The binder covered a largely helical surface of a DUF1311 domain-containing protein from Acinetobacter, where methionine, tyrosine, isoleucine and valine side chains lay beside a short loop with exposed backbone groups.

The target sequence was: MKKLMVTSSLLILGLQAAYADSKVSNQYTICMNKAGNTATMVQCLSNETARQDARLNKAYNGLISKQSKTRKQELQTAQRLWIKYRDANCKFYLDPNGGTIAQVKSANCVMNETLKRANELENLASL

The starting design, a helical minibinder of 91 residues, was: MSAEEIVEAAQKKMRELFEAGVEKLNNSSDEEKLIVIYFKTSHQLTQTFFDAVEELAKKGSLTEEDVQALKEVLEELLQKIEEEFKKAMSQ

Predicted starting complex, target first:
């Protein structure tokens, strides 16, 4: 049990990005392998965020459709707070003095947070 | 390939990718190129990990011990490539 737990060492900045669930698309992998500049990398991340957002919304709609009125409201509140958390957290990565790496880090934060939430909602929907 | 061979091949591939990444970092002084090398190498290391886990799962051979062995190498090399990247950026 404990050996399967994600350790705190996976919270090191590079490891957080690396341990995002294996459900990144093949299109993202191809895009990143071809990327030759940071603008292209940000585009790869943005496009994958859109794909992961679609996954998230599908899982959310499936989960919410199964809930009572009170539970729907609780899930809606959680989702609104999660969106605010993601945006604020990933904006913090966009250090105004950080140059182009800050842009890549912020985009990577958004993609990974969206992927993790999609996974979480899919897991909840399968219960 | 056996489960042991899959794990060992993935660990070897990760070390090869790391060494190639370090070589590329050492051969560039351009900040944007350094950023690209760092993120690409990190992506390739991570993808090697997930490819191995998927292969083990398809064979019905996935164990906690194999995942931990792969994860330990991945975590080590991700930390080391970040250190090398920071060093290259400060030059």
């Amino acid at each position: 049990m404990k050996k399967l737990m994600v350790t705190s060492s996976l919270l090191i900045l590079g490891l957080q990005a690396a341990y995002a669930d294996s459900k990144v698309s093949n299109q993202y992998t191809i895009c990143m392998n071809k990327a030759g500049n940071t603008a292209t990398m940000v585009q790869c991340l943005s496009n994958e965020t859109a794909r992961q957002d679609a996954r998230l919304n599908k899982a959310y709609n499936g989960l919410i459709s199964k809930q009572s009125k009170t539970r729907k409201q609780e899930l809606q509140t959680a989702q609104r707070l999660w969106i605010k958390y993601r945006d604020a957290n990933c904006k913090f990565y966009l250090d105004p003095n950080g140059g182009t790496i800050a842009q890549v880090k912020s985009a990577n934060c958004v993609m990974n947070e969206t992927l993790k939430r999609a996974n979480e909602l899919e897991n909840l929907a399968s219960l | 390939m056996s489960a042991e061979e899959i794990v060992e091949a993935a660990q070897k591939k990760m070390r090869e990718l790391f060494e190639a990444g370090v070589e590329k970092l050492n051969n560039s002084s351009d900040e944007e190129k350094l950023i690209v090398i760092y993120f690409k190498t990190s992506h390739q290391l991570t993808q090697t990990f997930f490819d191995a886990v998927e292969e083990l799962a398809k064979k019905g051979s996935l164990t906690e011990e194999d995942v931990q062995a792969l994860k330990e190498v991945l975590e080590e090399l991700l930390q080391k490539i970040e250190e090398e990247f920071k060093k290259a950026m400060s030059q």

Most of the contact came from the binder's second helix, which ran from target Thr38 and Ile101 at one end to target Tyr19 at the other. All structures and binding outcomes described here were predicted by computation, and none was measured. A script made each variant by introducing swaps into the best design so far, here called the parent sequence.

The first variant carried Ile35→Leu in the second helix, where the isoleucine had rested against target Thr38 and Ile101. The predicted verdict was weaker binding. No reliable bound arrangement emerged, and since the two side chains are equal in size, the fit probably depended on isoleucine's branching close to the backbone.

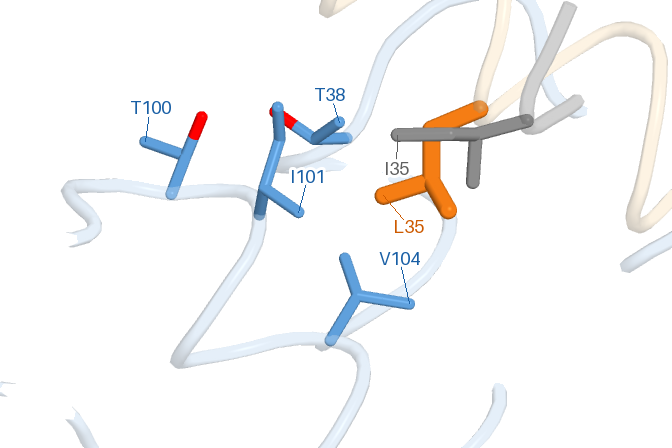
Ile35→Leu is shown beside target Thr38, Thr100, Ile101 and Val104, with the old side chain gray, the new one orange and target residues blue. Dashes in these pictures mark polar contacts in a single prediction; a bond that most other predictions lack is treated as absent in the text.

The next variant combined Glu32→Ala, Glu64→Leu and Glu82→Asp. Binder Glu32 had touched target Asn37 and hydrogen-bonded to the side chain and backbone of Thr38, while the other glutamates, in the third helix, had no lasting contact. When these swaps were made, predicted binding went down sharply. The complex could not be modelled with confidence. Alanine's inability to accept those hydrogen bonds was a plausible cause, though it was not tested alone.

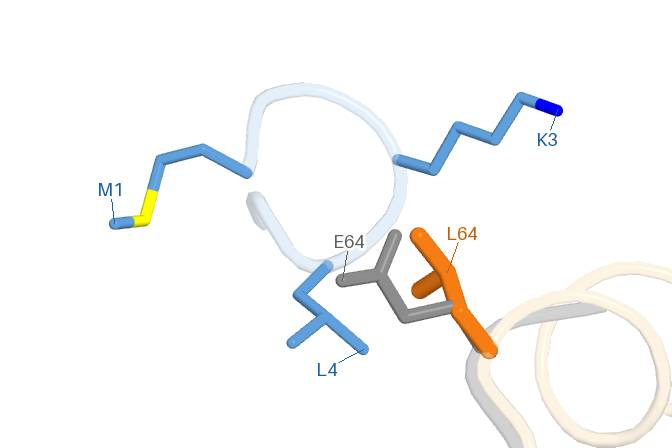
Glu64→Leu is overlaid on the parent's pose near target Met1, Lys3 and Leu4.

Phe39→Ala, Lys40→Arg and Phe49→His all altered the second helix. Binder Phe39 had sat among target Met41, Ile101, Val104 and Lys105, Lys40 had bonded to the backbone of target Asn33 and Ala35, and Phe49 had met target Tyr19. In the prediction, this variant looked like a step backward. Its placement was uncertain, and lost hydrophobic contact may have been responsible, but no single swap could be blamed.

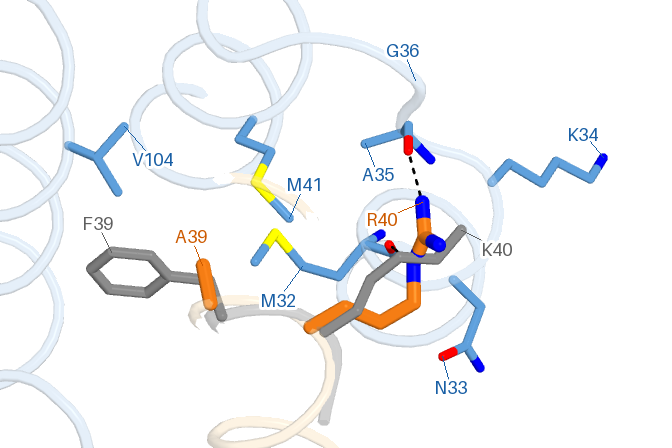
Lys40→Arg and Phe39→Ala are shown with target Met32, Asn33, Ala35, Met41 and Val104.

Another variant joined Glu32→Asn, at the binder's link to target Thr38, with Val36→Leu and Leu74→Phe. Binder Val36 had lain against target Gly36, Asn37, Thr38 and Met41, whereas Leu74 had no regular target partner. With these swaps in place, predicted binding fell. No dependable contacts could be assigned, although a neutral amide may have served Thr38 less well than a carboxylate.

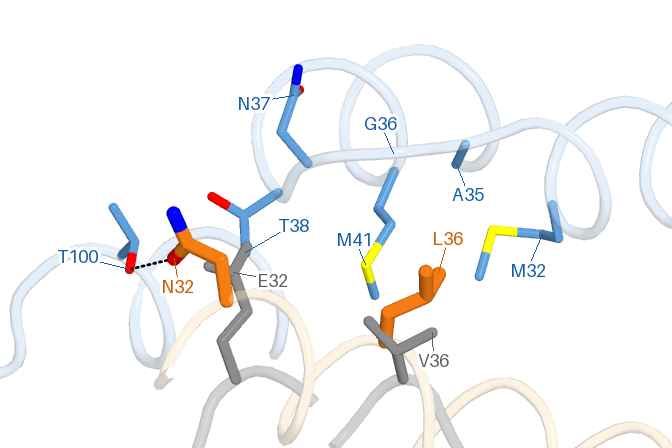
Val36→Leu and Glu32→Asn appear beside target Gly36, Asn37, Thr38 and Met41.

Phe39→Leu alone replaced the ring lying among target Met41, Ile101, Val104 and Lys105. The computed verdict was no real difference, and the parent sequence was kept. The binder shifted, and leucine reached all of those residues except Lys105, suggesting that a fairly large aliphatic group could cover this hydrophobic patch.

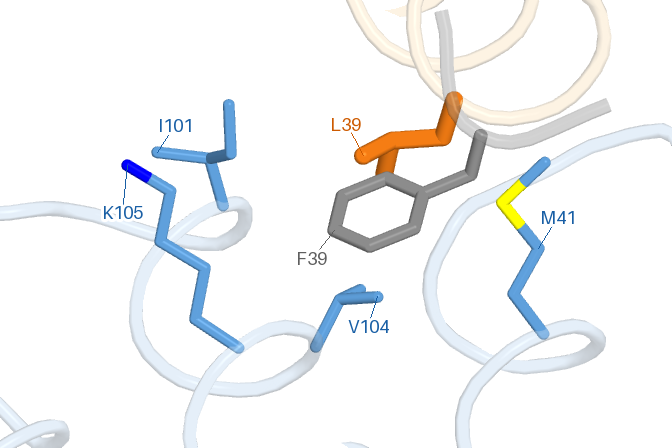
Phe39→Leu is shown among target Met41, Ile101, Val104 and Lys105.

Lys40→Leu, Gln47→Met and Glu64→Asp came next. Binder Lys40 had bonded to the target backbone, Gln47 had only grazed target Val24 and Thr29, and Glu64 had made no lasting contact. Once these swaps were made, predicted binding dropped steeply. No convincing complex remained, perhaps because leucine's side chain cannot donate hydrogen bonds to backbone carbonyls.

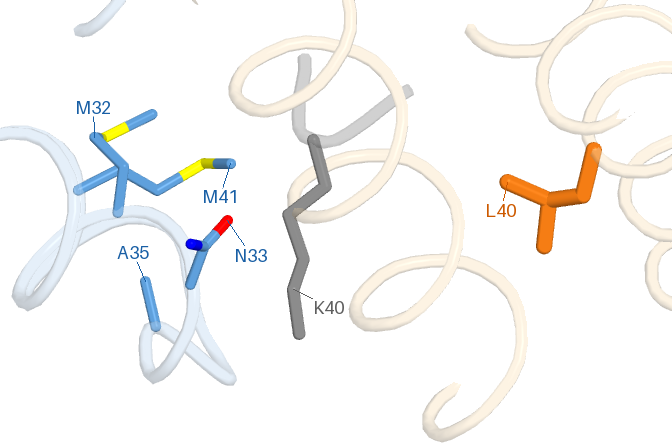
Lys40→Leu is overlaid on the parent's pose beside target Met32, Asn33, Ala35 and Met41.

Phe50→Tyr added a hydroxyl to a ring that had touched target Tyr19 and Ser22, and came with Glu64→Ile and Leu78→Tyr at third-helix positions outside the interface. The modelled result looked like a draw, and the swaps were not retained. In a shifted pose, Tyr50 only brushed target Ser22, Ile64 brushed target Leu15, and Tyr78 found no partner. The original packing at position 50 therefore seemed dispensable.

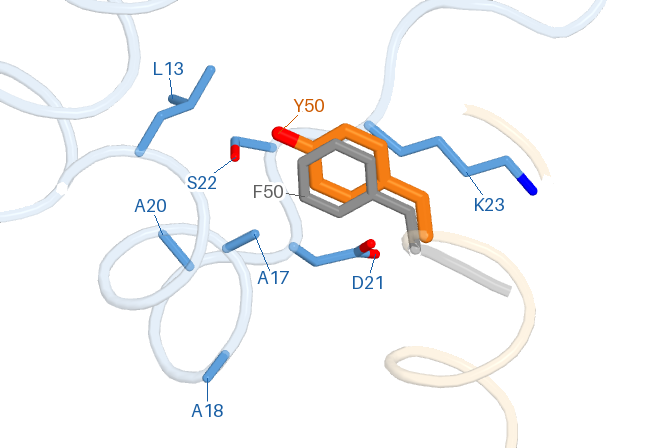
Phe50→Tyr is shown near target Ala18, Ala20, Asp21, Ser22 and Lys23.

Val36→Leu returned with Glu65→Ile and Leu78→Tyr. Of the residues replaced, only the valine had engaged the target, at Gly36 to Thr38 and at Met41. With this set in place, predicted binding stayed level, and the parent sequence stood. Leu36 kept the valine's partners as the binder moved, while Ile35 gained target Thr100 and Lys40 lost target Asn33. This tolerance suggested that Glu32→Asn or Leu74→Phe lay behind the earlier decline.

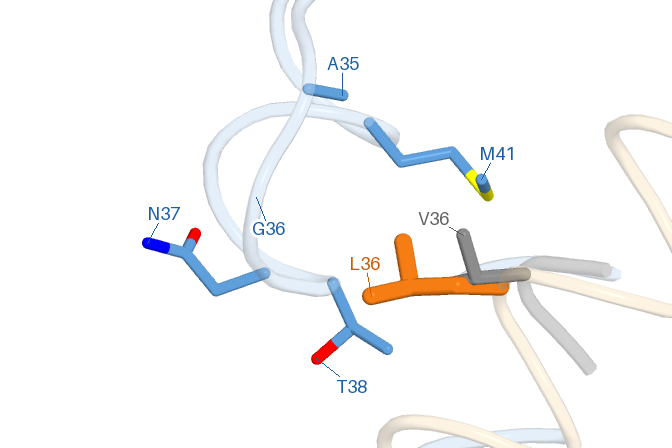
Val36→Leu is shown against target Ala35, Gly36, Asn37, Thr38 and Met41.

Lys40→Ser shortened the side chain that had reached the backbone of target Asn33 and Ala35. The call was for weaker predicted binding. The binder could not be placed reliably. Serine can donate a hydrogen bond, so the site probably required length, positive charge or both.

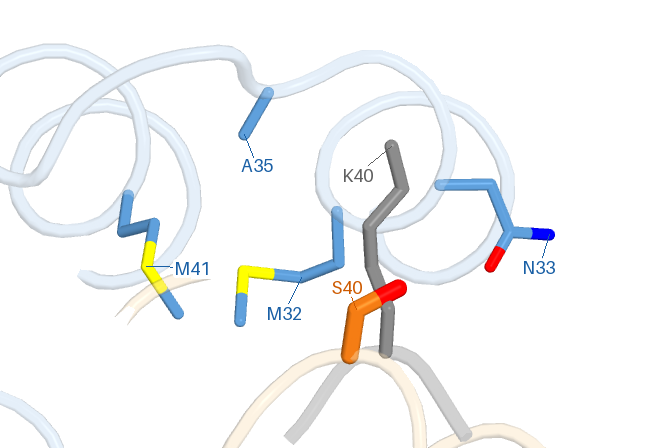
Lys40→Ser appears with target Met32, Asn33, Ala35 and Met41.

Glu32→Tyr, Phe39→Tyr and His43→Phe altered the link to target Thr38, the ring beside target Met41, and a histidine that had leaned on target Tyr28 and Met32. When all were introduced, predicted binding went far down. No trustworthy structure was available to separate their effects. Loss of the carboxylate, or a hydroxyl forced into the hydrophobic patch, could have contributed.

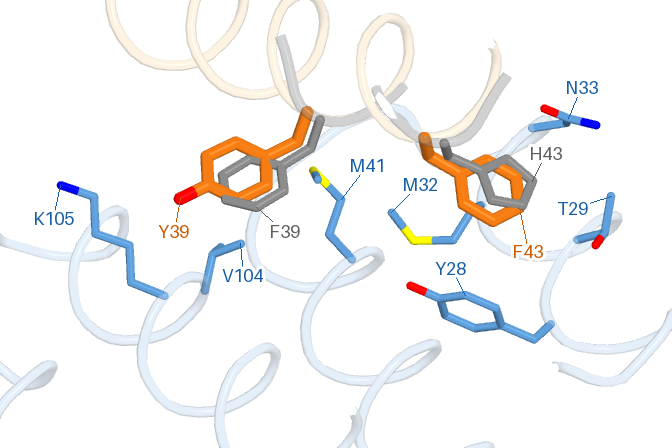
Phe39→Tyr and His43→Phe are shown with target Tyr28, Thr29, Met32, Met41 and Val104.

Phe50→Ile removed the ring next to target Tyr19 and Ser22, alongside Leu74→Ala and Glu82→Asp away from the interface. The variant looked about even in the prediction and was set aside. The binder shifted, Ile50 met target Lys23, and the other new residues stayed out of contact, again implying that position 50 did not need phenylalanine.

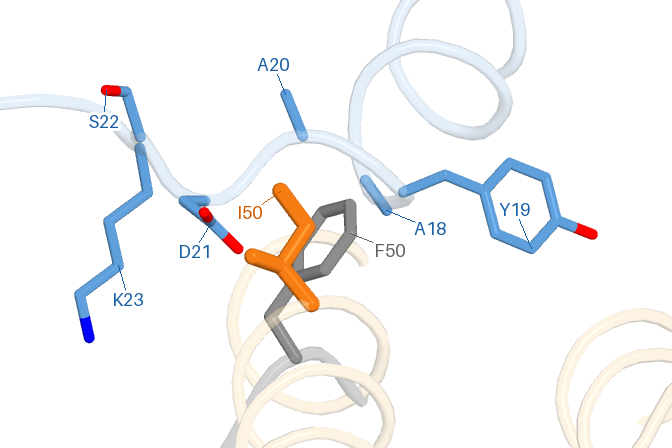
Phe50→Ile is shown near target Tyr19, Asp21, Ser22 and Lys23.

Glu32→Ile was combined with Glu75→Asp and Glu82→Asp. Among these binder glutamates, only Glu32 had held the target, at Asn37 and Thr38. With the swaps in place, predicted binding fell heavily. No credible pose was found. Because the other swaps were conservative, and Glu82→Asp had just been tolerated, the lost hydrogen bonds were the likeliest cause.

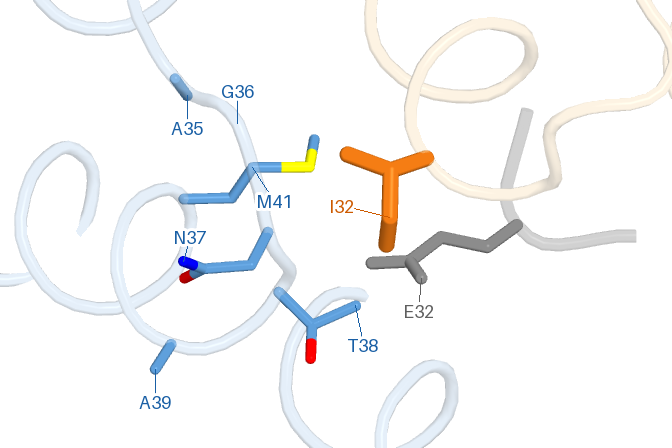
Glu32→Ile appears beside target Gly36, Asn37, Thr38 and Ala39.

His43→Phe was then made alone, where the histidine had rested on target Tyr28 and Met32. The verdict was better predicted binding, and this variant became the parent sequence. Phe43 kept those partners and added target Thr29. A larger, less polar ring probably suited this aromatic and methionine surface, a benefit that the accompanying tyrosines had apparently masked earlier.

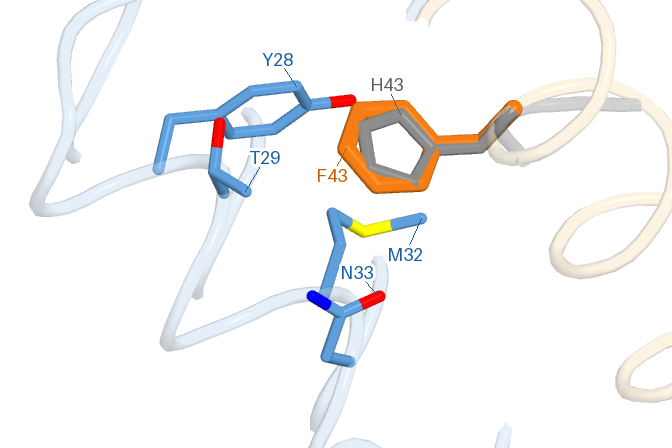
His43→Phe is shown with target Tyr28, Thr29, Met32 and Asn33, the old binder overlaid on the new pose.

On that background came Glu32→Asp, Gln47→Leu and Val53→Ile. Binder Glu32 had still bonded to target Thr38, while Gln47 had lightly touched target Val24 and Thr29, and Val53 had skimmed target Tyr19. When these swaps were made, predicted binding went down markedly. The pose was too uncertain for contacts to explain why.

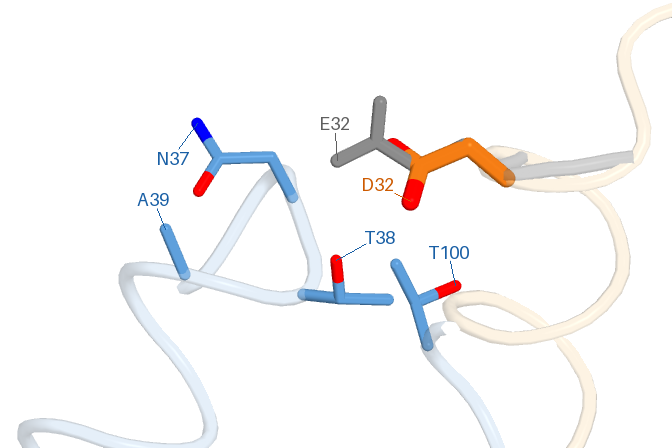
Glu32→Asp is overlaid on the parent's pose near target Asn37, Thr38, Ala39 and Thr100.

Glu32→Asp was next combined with Lys40→Arg and Gln47→Lys. The old residues had, respectively, bonded to target Thr38, bonded to the backbone of target Asn33 and Ala35, and grazed target Val24 and Thr29. This variant looked like an improvement in the prediction and became the parent sequence. In a shifted pose, Asp32 preserved the Thr38 bonds, Arg40 bonded to the backbone of target Met32 and Ala35 while lying against Met32 and Asn33, and Lys47 settled on target Thr29. Binder Gln44 gained a hydrogen bond to target Asn33 and Ile35 reached target Thr100, although Val36 left target Gly36 and Asp51 lost a salt bridge to target Lys23. Arginine's broad guanidinium group may have suited the backbone carbonyls, but the credit belonged to the set. Aspartate at position 32 was evidently acceptable in this company.

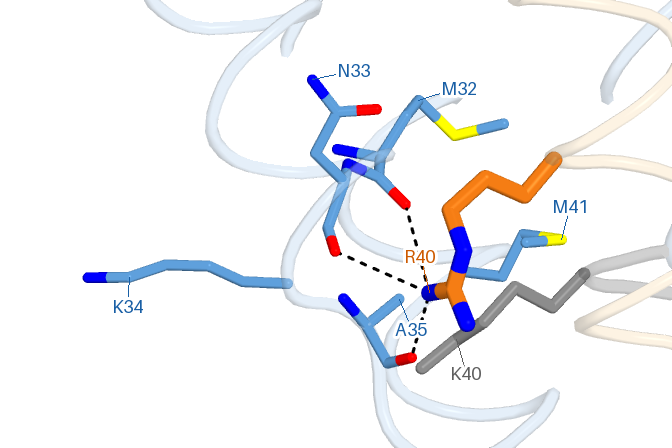
Lys40→Arg is shown beside target Met32, Asn33, Lys34, Ala35 and Met41.

Glu8→Ala, Phe50→Asp and Ala57→Val followed. In this parent, Phe50 had lain against target Leu15 and Tyr19, while Glu8 in the first helix and Ala57 in the second had no stable contact. With these swaps in place, predicted binding rose, and all were carried forward. Asp50 hydrogen-bonded to target Ser22 despite the like charge of nearby Asp21, Val57 met target Gln16, and binder Leu62 picked up target Leu15. Ala8 remained out of contact. The new polar bond and the extended packing may both have helped.

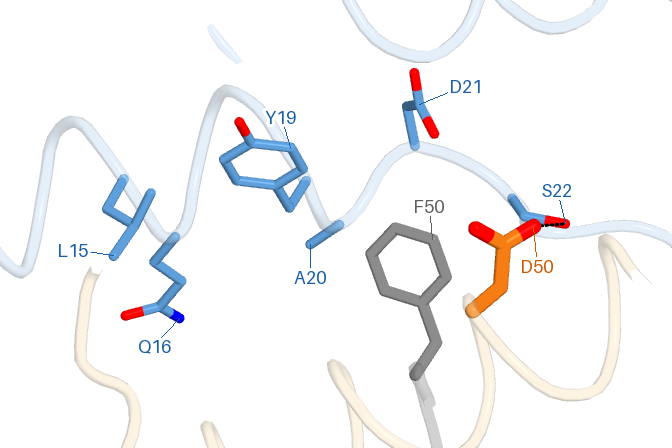
Phe50→Asp is shown with target Leu15, Tyr19, Asp21 and Ser22.

Asp32→Leu, Ile35→Tyr and Val57→Gln replaced the carboxylate bonded to target Thr38, the isoleucine on target Thr38, Thr100 and Ile101, and the valine on target Gln16. The computed verdict was much worse. The binder moved, placing Leu32 on target Ile101 and Tyr35 among target Met41, Ile101, Val104 and Lys105, while Gln57 had no partner. Phe39 lost target Ile101 and Lys105, and Arg40 lost its bond to target Met32. The tyrosine seemed to displace Phe39 toward target Met32 and Asn108, and the new packing apparently could not replace the Thr38 bonds.

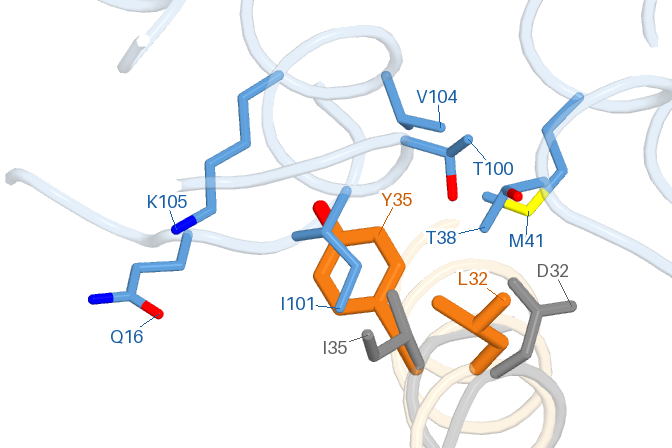
Ile35→Tyr and Asp32→Leu are shown with target Thr38, Met41, Ile101 and Lys105, the old binder overlaid on the new pose.

Ser42→Lys changed a second-helix residue with no persistent target contact. When it was made, predicted binding stayed put, as did the parent sequence. The lysine likewise found no partner, probably explaining the indifference, although binder Glu64 now touched target Leu15.

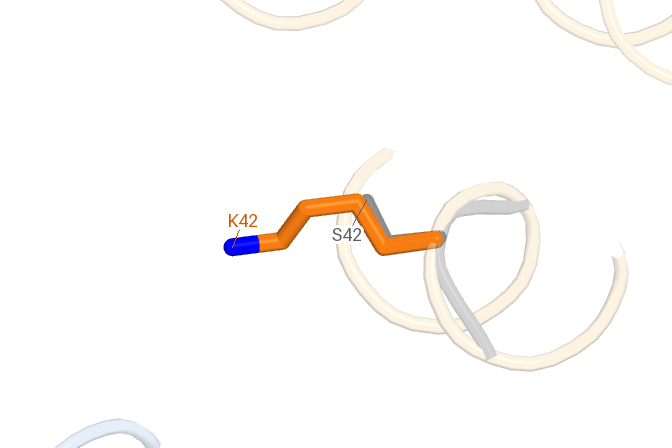
Ser42→Lys is shown with no target residue near enough to be drawn.

Arg40→Lys and Phe43→His restored starting residues, together with Glu84→Ala outside the interface. In the parent, Arg40 had bonded to the backbone of target Met32, Asn33 and Ala35, and Phe43 had covered target Tyr28, Thr29 and Met32. The modelled variant looked like a long step backward. Lys40 lacked the Met32 bond, His43 touched only Tyr28, and the shifted binder lost the links from its Gln44, Lys47 and Asp50 to target Asn33, Thr29 and the Ser22 hydrogen-bonding site, respectively. Arginine and phenylalanine together may therefore have positioned the helix for its other contacts.

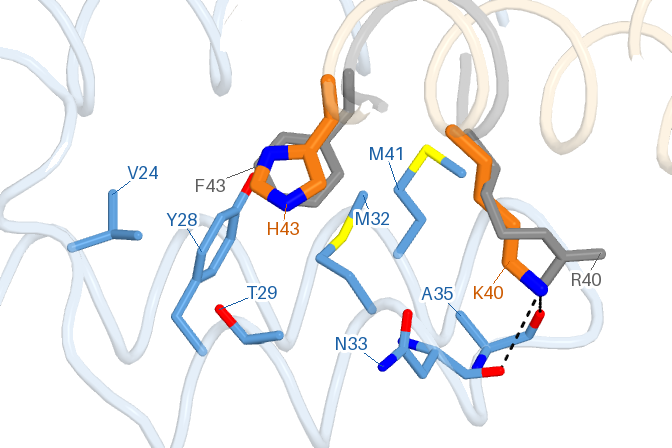
Arg40→Lys and Phe43→His are shown with target Tyr28, Thr29, Met32, Asn33 and Ala35.

The best design overall carried Glu8→Ala, Glu32→Asp, Lys40→Arg, His43→Phe, Gln47→Lys, Phe50→Asp and Ala57→Val. It was predicted to bind far better than the start, through a confidently modelled interface.

Its sequence was: MSAEEIVAAAQKKMRELFEAGVEKLNNSSDEDKLIVIYFRTSFQLTKTFDDAVEELVKKGSLTEEDVQALKEVLEELLQKIEEEFKKAMSQ

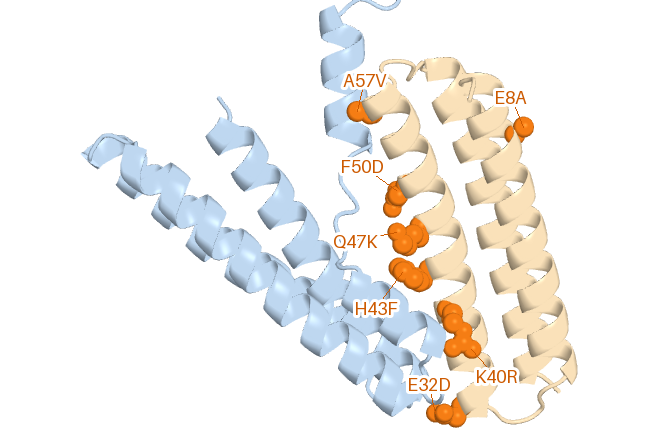
The final complex is shown with the target pale blue, the binder pale orange and side chains that differ from the start as orange spheres.

Taken together, the predictions favored a helix that combined hydrogen bonds around the target's short loop with hydrophobic packing beside it. On the binder, that meant a carboxylate at position 32 for target Thr38 and a long, positive donor at 40, arginine in the best design, for the backbone from target Met32 to Ala35. It also meant isoleucine at 35, valine or leucine at 36, and phenylalanine or leucine at 39 for the surface around target Met41 and Ile101. Phenylalanine at 43, against target Tyr28, Thr29 and Met32, was the only gain traced to a single swap, whereas binder Lys47, Asp50 and Val57 were favored as parts of combinations. Positions 42 and 50 tolerated change. The predictions disfavored leucine at 35, and every variant that removed the acid at 32, put serine or leucine at 40, tyrosine at 35, or alanine or tyrosine at 39, although most of those swaps were never examined alone.